Side-chain mutations in a minibinder designed against the ATP synthase epsilon chain

The starting design was a helical minibinder of 81 residues, modelled against the strands and adjoining loops of the ATP synthase epsilon chain from Enterobacteriaceae. All structures and changes in binding described here were computed, and none was checked by experiment.

Target sequence: MAMTYHLDVVSAEQQMFSGLVEKIQVTGSEGELGIYPGHAPLLTAIKPGMIRIVKQHGHEEFIYLSGGILEVQPGNVTVSGRHRNSRPGSRRSASHGSET

Starting binder sequence: DEFRERFLRMSPAERARTILRTAQAFVGAPMSDDQKDQLVAFLADIDPDEAYVYLRRIQERAARQAGMTPEEIRAYVEANQ

Predicted complex (target, then binder):
Amino acid sequence: MAMTYHLDVVSAEQQMFSGLVEKIQVTGSEGELGIYPGHAPLLTAIKPGMIRIVKQHGHEEFIYLSGGILEVQPGNVTVSGRHRNSRPGSRRSASHGSET
Amino acid sequence: DEFRERFLRMSPAERARTILRTAQAFVGAPMSDDQKDQLVAFLADIDPDEAYVYLRRIQERAARQAGMTPEEIRAYVEANQ
């Protein structure tokens, strides 16, 4: 029987997932991260990409975020991300790629 | 509401650091200087209104965890910066 923890995936505008999961995989600032039950506390940025969510019994769900914050605490993981329903790059000024 | 207005007038870097300090106060995670810089850079790229929603949610989660109100969380973080 696989252990689980509670995951919330949210943006400023909506809750995109809430429930018990066996693990997630995200792209962290230093590479791909797998978060399992009992993972040490972690606070990090995540890069644009898919969050792979493995729910109870191995069912998978994928959520795209254009970046975000991963917060790992005992029994509770929160991903606070930017979710744009628009196609990337259709409005470059909207993406505001002036960062250097 | 007075805090919200002040937060929205902060520079992007100041808003990012405020969010990071609040999150670190309640997530006991060690972070290197490089990790902190990367997170601040990401947070500074967020629109001010969006950044406020992230801050508010962190305060709300911290409040539930600590048995405090979100206002008390904010005051605690400000007193300990």
């Amino acid at each position: 029987m696989a252990m689980t923890y509670h995951l919330d995936v949210v943006s400023a505008e909506q809750q995109m997932f809430s429930g018990l999961v066996e693990k997630i995989q995200v792209t962290g600032s230093e590479g791909e991260l797998g978060i399992y039950p009992g993972h040490a506390p972690l606070l990090t940025a995540i890069k644009p990409g898919m969050i792979r969510i493995v729910k109870q019994h191995g069912h998978e769900e994928f959520i795209y975020l254009s970046g975000g914050i991963l917060e790992v605490q005992p029994g509770n993981v929160t991903v606070s991300g930017r979710h744009r329903n628009s196609r990337p790059g259709s409005r470059r000024s909207a993406s505001h790629g002036s960062e250097t | 509401d007075e805090f919200r207005e002040r937060f929205l007038r902060m520079s992007p870097a100041e808003r990012a650091r405020t969010i990071l300090r609040t999150a670190q106060a309640f997530v006991g995670a060690p972070m290197s200087d490089d990790q902190k810089d990367q997170l601040v850079a990401f947070l500074a790229d967020i629109d001010p209104d969006e950044a406020y929603v992230y801050l508010r949610r962190i305060q709300e989660r911290a409040a539930r965890q600590a048995g405090m109100t979100p206002e008390e969380i904010r005051a605690y973080v400000e007193a300990n910066q």

Residues below belong to the binder unless assigned to the target. In helix 2 and the following loop, A23 and M31 rested on target L43, V27 on target Q73, and A29 on target P41 and L42. Helix 3 set L39, F42 and L43 around target I69. Helix 4 supplied most of the polar contacts, including salt bridges from E50 to target R82 and from R61 to target E71, and hydrogen bonds from Y54 and R57 to the target backbone. Each candidate was made from and compared with the current lead, initially this design.

(1) The loop mutation D47S weakened predicted binding. Neither aspartate nor serine held a steady contact with the target. Elsewhere, Q38 lost its hydrogen bond to target S29 while R61 gained one to target T78, an exchange that does not clearly explain the result.

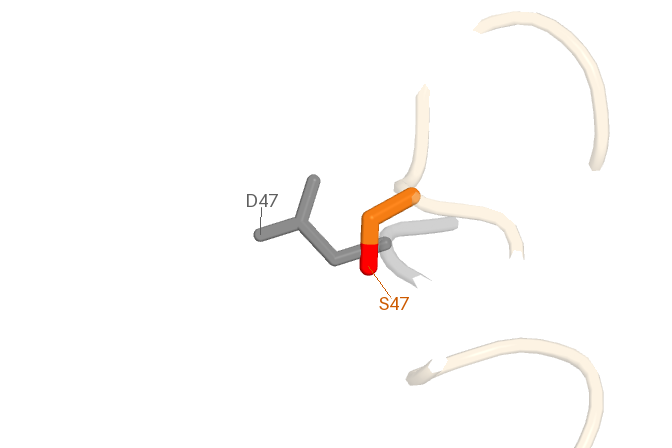
The D47S site, with the old side chain in gray, the new one in orange and no target residue (blue in other close-ups) near enough to be drawn. Here and below, any dashes link polar atoms that lie close in one sampled model; the text follows the consensus of the predictions, so the two can differ.

(2) With Q38H and D45R in helix 3 and V53L and R57F in helix 4, predicted affinity fell sharply. F57 lay against target V10, S11, A12 and S80 but lacked arginine's hydrogen bonds to the backbone of target S11 and A12, and H38 lost the bond to target S29. The binder shifted, and L39 and L43 gave up packing contacts. The lost polar anchors may have mattered, although no mutation was isolated.

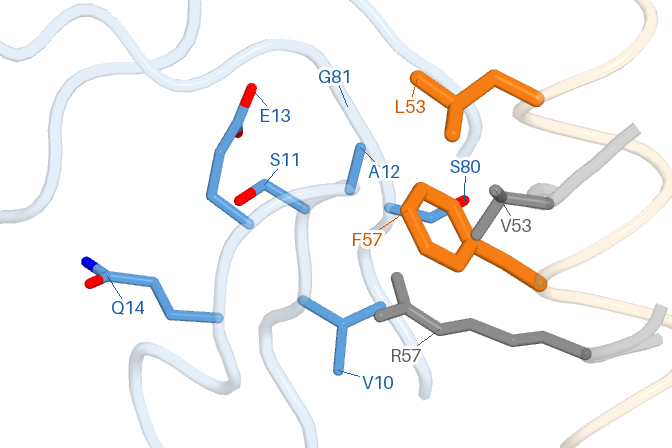
R57F and V53L with target V10 to Q14, S80 and G81.

(3) A candidate combining L20I in helix 2 with E50Q, R57F and R61Y in helix 4 came out far behind in the prediction. It could not be placed reliably on the target. L20 had only grazed target L43, whereas the other mutations removed the charges that paired with target R82 and E71 and the arginine that bonded to the target backbone, a plausible combined cause.

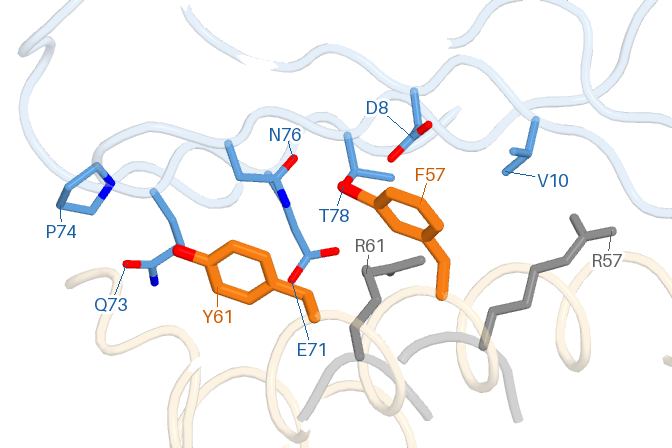
R57F and R61Y with target residues including V10, E71, Q73 and T78.

(4) Q35R, in helix 3, lowered predicted affinity. Glutamine had made marginal contact with target E30, and arginine only brushed target E30, L43 and T44, forming no salt bridge despite its positive charge. L39 gained packing on target T44, so the contacts leave the decline unexplained.

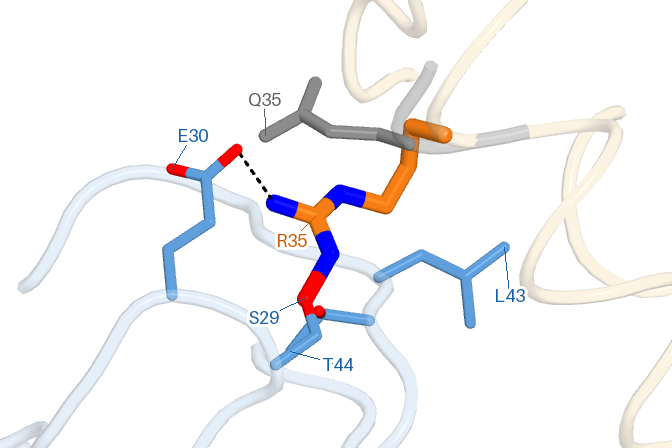
Q35R with target S29, E30, L43 and T44.

(5) The mutations G28Y in a loop, F42N and L43V in helix 3, and R57N in helix 4 made predicted binding much weaker. No dependable binding mode emerged. F42 had covered target G67, G68 and I69, where the glycines leave backbone accessible to a flat ring, and binder L43 had also met target I69. Smaller or more polar residues probably covered this patch poorly, though the other mutations may have contributed.

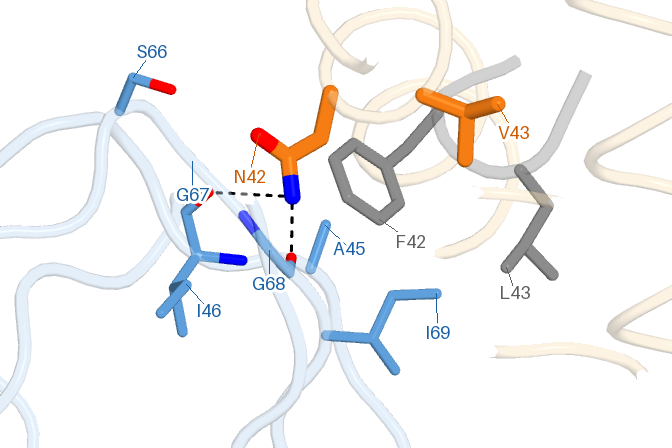
F42N and L43V with target A45, I46 and S66 to I69.

(6) Y54L alone, in helix 4, caused a large fall in predicted affinity. Tyrosine had packed against target I69 and S80 and hydrogen-bonded to the backbone of target G81 and R82. Leucine scarcely reached the first pair and has no hydroxyl to bond with the second. The site therefore appeared to need tyrosine's reach, its polar tip or both.

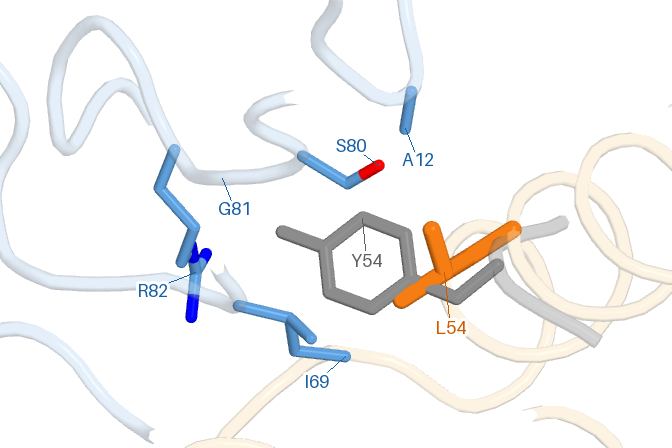
Y54L with target A12, I69, S80, G81 and R82.

(7) Predicted binding was much weaker after V27A in helix 2. Valine had rested on target Q73, while alanine only skimmed target P41 and Q73. Packing was also lost between A29 and target L42, L39 and target A45, and binder L43 and target I69, suggesting that valine's branched side chain helped seat the wider interface.

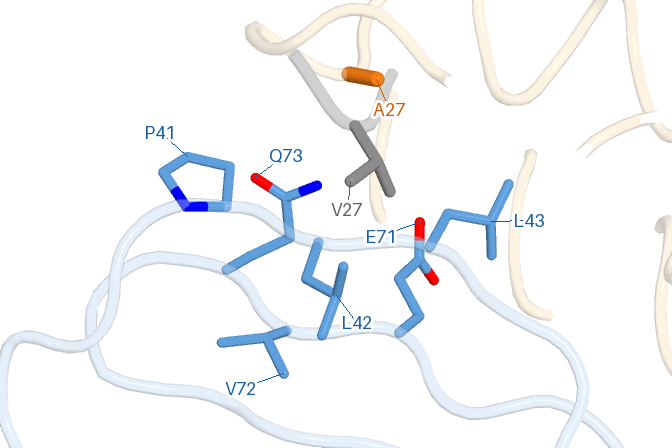
V27A with target P41 to L43 and E71 to Q73.

(8) Together, A29W in the loop, L39F in helix 3, and V53Y and I58N in helix 4 left the candidate far behind in the prediction. Its position on the target was uncertain. Aromatic rings replaced smaller residues that had fitted against target P41 and L42 (A29), target L43, A45 and I69 (L39), and target A12 (V53). Crowding is a possible cause, as is a loss of helix stability from I58N.

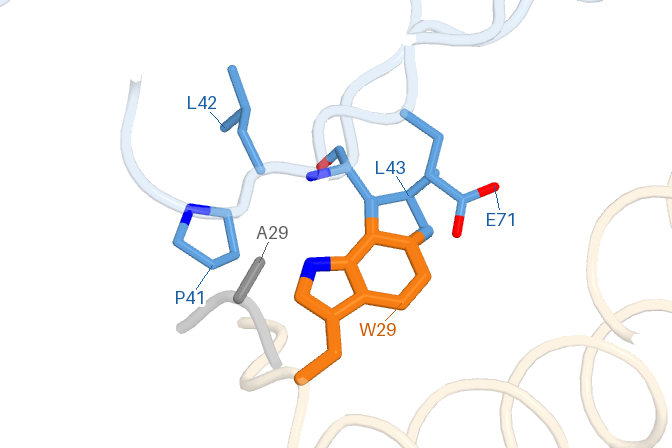
A29W with target P41, L42, L43 and E71.

(9) A23W, in helix 2, greatly reduced predicted affinity. Alanine had touched only target L43, and tryptophan extended to target P41, L42 and E71 as well. However, A29 lost its contact with target L42, and Y54 lost its bond to the backbone of target G81. The bulky ring seems to have gained local contact at the expense of the fit elsewhere.

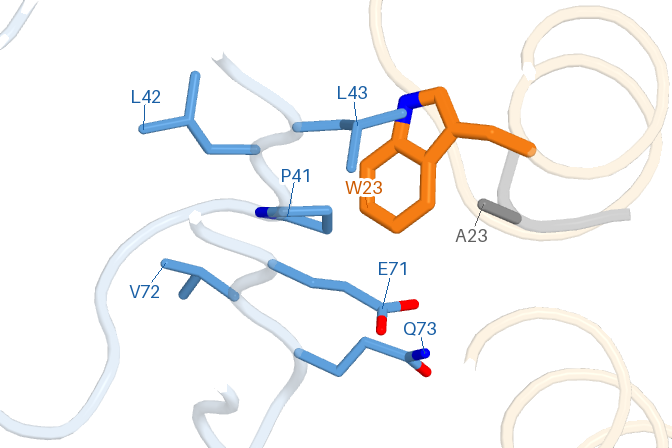
A23W with target P41 to L43 and E71 to Q73.

(10) When L20I and A23L in helix 2 were joined by E50Y and R57V in helix 4, predicted binding weakened greatly. The complex could not be modelled with confidence. Tyrosine cannot reproduce the salt bridge of E50 with target R82, nor can valine's side chain bond to the backbone of target S11 and A12. Added bulk at position 23, beside target L43, may have compounded these losses.

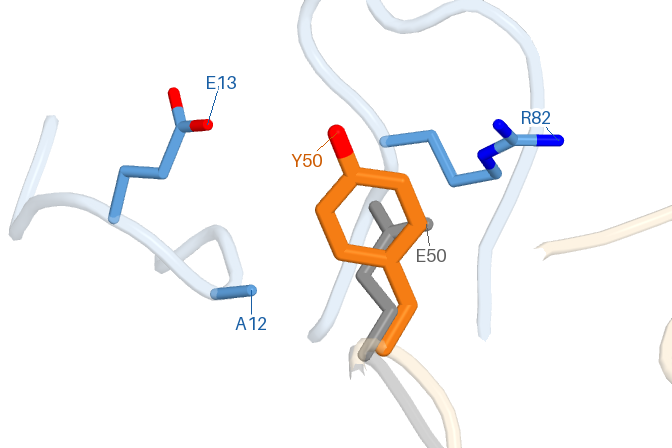
E50Y, overlaid on the current lead's pose, with target A12, E13 and R82.

(11) Q24I and V27A in helix 2, F42L in helix 3 and E50D in helix 4 produced a steep drop in predicted affinity. No reliable placement was found. V27A had already been costly alone, and this candidate also removed the ring over target G67 and G68 and shortened the acid facing target R82. The starting design remained the current lead.

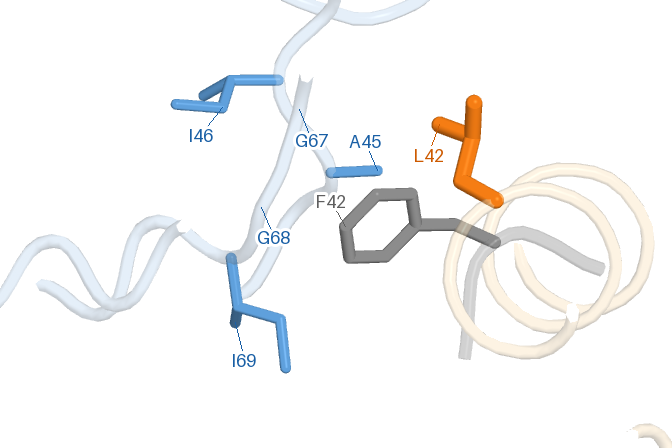
F42L with target A45, I46, G67, G68 and I69.

(12) The candidate carrying F26L in helix 2, Q35R and Q38E in helix 3, and D49E in helix 4 came out ahead in the prediction. Where phenylalanine had hardly met target Q73, L26 packed against it and made a backbone hydrogen bond. R35 packed against and bonded to target T44, E38 kept the bond to target S29, and position 49 still had no steady contact. V27 also gained target E71. The smaller leucine may have let helix 2 settle closer, but credit cannot be assigned, and Q35R alone had been unfavorable. All four mutations were carried forward in the current lead.

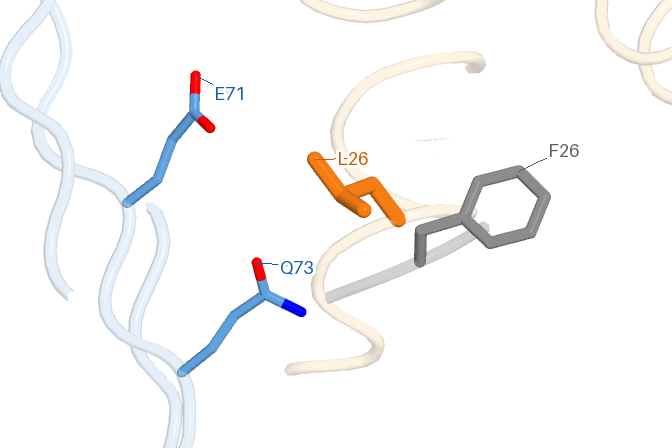
F26L with target E71 and Q73.

(13) R35K in helix 3, I46R in the next loop, and Y54F and I58L in helix 4 gave much weaker predicted binding. K35 left target T44 for a hydrogen bond to target S29 and a salt bridge with target E30, while L58 stayed peripheral. R46 brought a positive charge near target R82, and F54 lay on target I69 and S80 without tyrosine's bonds to the backbone. Repulsion and the missing hydroxyl are both plausible causes.

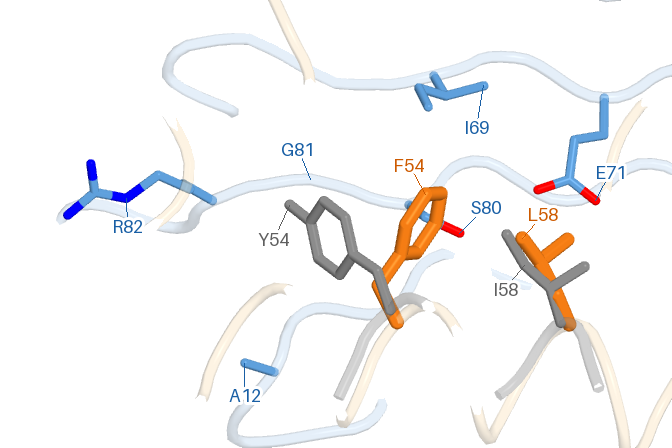
Y54F and I58L with target A12, I69, E71 and S80 to R82.

(14) V53A, in helix 4, left predicted affinity essentially unchanged. Alanine met target A12 as valine had, so a methyl group appeared sufficient there. Elsewhere, R35 and F42 gained contacts while V27 lost its packing on target Q73. The mutation was not retained.

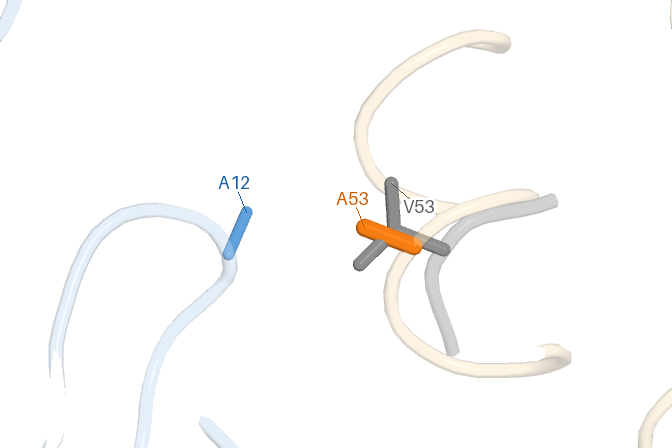
V53A with target A12.

(15) Predicted affinity fell with R61N in helix 4. Asparagine hydrogen-bonded to target E71 and T78, but the salt bridge with target E71 was gone. L26 also lost its hold on target Q73, and M31 on target L43. A short, neutral side chain seemed an incomplete substitute for a long, charged one beside this acid.

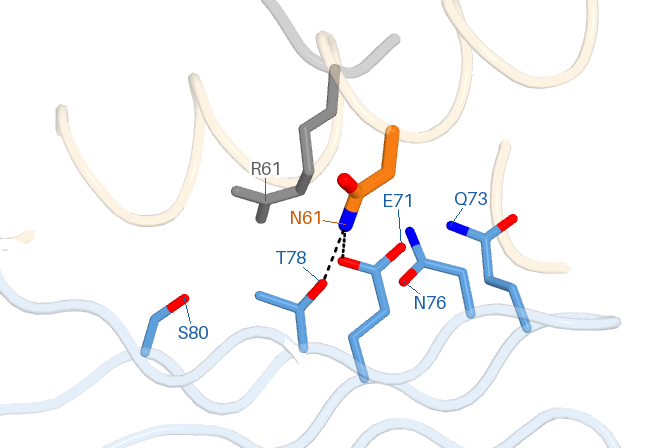
R61N with target E71, Q73, N76, T78 and S80.

(16) Q24I, in helix 2, came out about level with the current lead in the prediction. Both side chains only grazed target L43, which probably explains why exchanging a polar residue for a hydrophobic one mattered little. Q24 was kept.

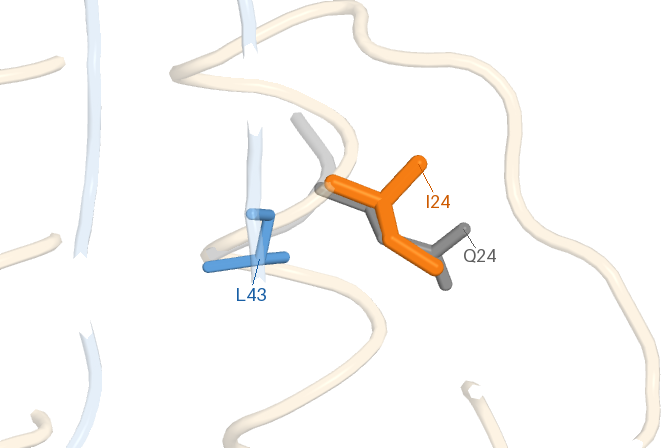
Q24I with target L43.

(17) The loop mutation A29V strengthened predicted binding. Valine kept alanine's contacts with target P41 and L42, while nearby M31 gained target T44 and A45, and R35 gained target S29. In exchange, L39 left target T44 and A45, and E38 lost its bond to target S29. A modestly larger hydrophobic group may have filled this nonpolar site more fully. A29V was incorporated into the current lead.

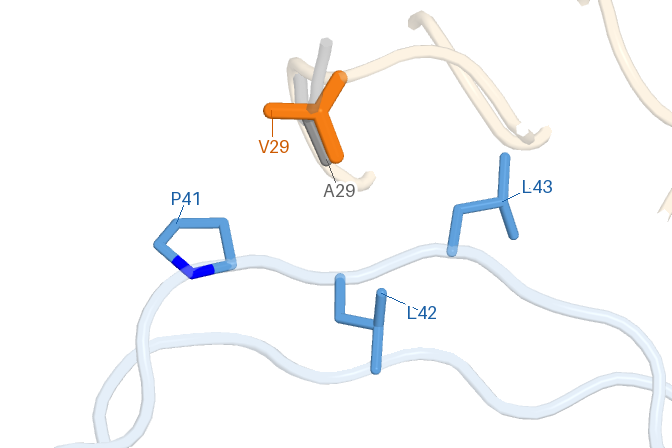
A29V with target P41, L42 and L43.

(18) With Q24E and V27N in helix 2, D45G in helix 3 and R57W in helix 4, predicted affinity fell far below that of the current lead. The model gave no trustworthy arrangement of the complex. V27N made polar a residue that had packed against target L43 and E71, and R57W removed the arginine bonded to the backbone of target S11 and A12. Glycine may also have loosened helix 3, but these effects were not separated.

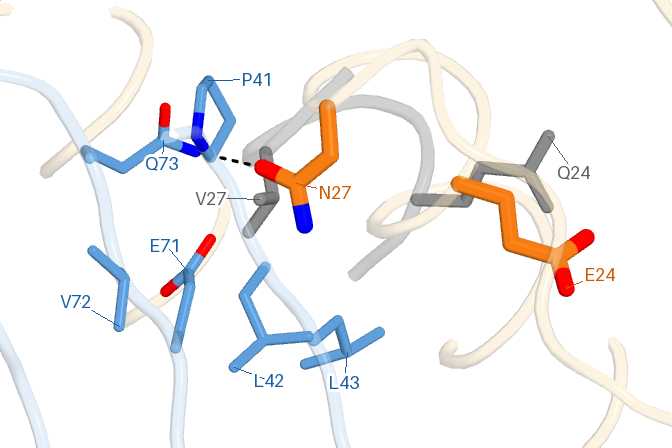
V27N and Q24E with target P41 to L43 and E71 to Q73.

The best design overall was candidate 17, which carried F26L, A29V, Q35R, Q38E and D49E. Its interface was modelled with confidence, and its predicted binding was much stronger than that of the starting design.

Final binder sequence: DEFRERFLRMSPAERARTILRTAQALVGVPMSDDRKDELVAFLADIDPEEAYVYLRRIQERAARQAGMTPEEIRAYVEANQ

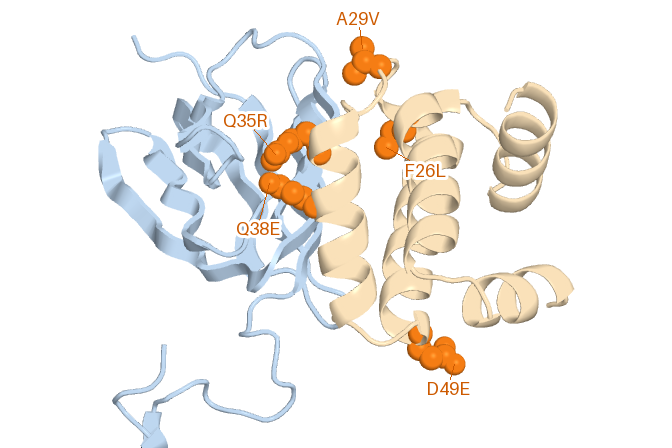
The final complex, with the target in pale blue, the binder in pale orange and the side chains that differ from the start as orange spheres.

On helix 4, the predictions favor polar anchors: tyrosine at 54 to bond with the backbone around target G81, and arginine at 61 to pair with target E71. Single mutations support both. Arginine at 57, bonded to the backbone of target S11 and A12, and glutamate at 50, paired with target R82, also appear valuable, as does phenylalanine at 42 in helix 3, over target G67 and G68. These three were changed only in combination with other mutations.

Around target P41 to L43 and E71 to Q73, the predictions favor closely sized hydrophobic residues: alanine at 23 and valine at 27 and 29. Leucine at 26, arginine at 35 and glutamate at 38 are supported only as part of a group, and in the final model they engaged target Q73, S29 and K47, respectively. Positions 24 and 53 tolerated the single mutations tried. The predictions argue against tryptophan at 23, trimming position 27 and trading the polar anchors for hydrophobic contact, and more tentatively against placing positive charge beside target R82.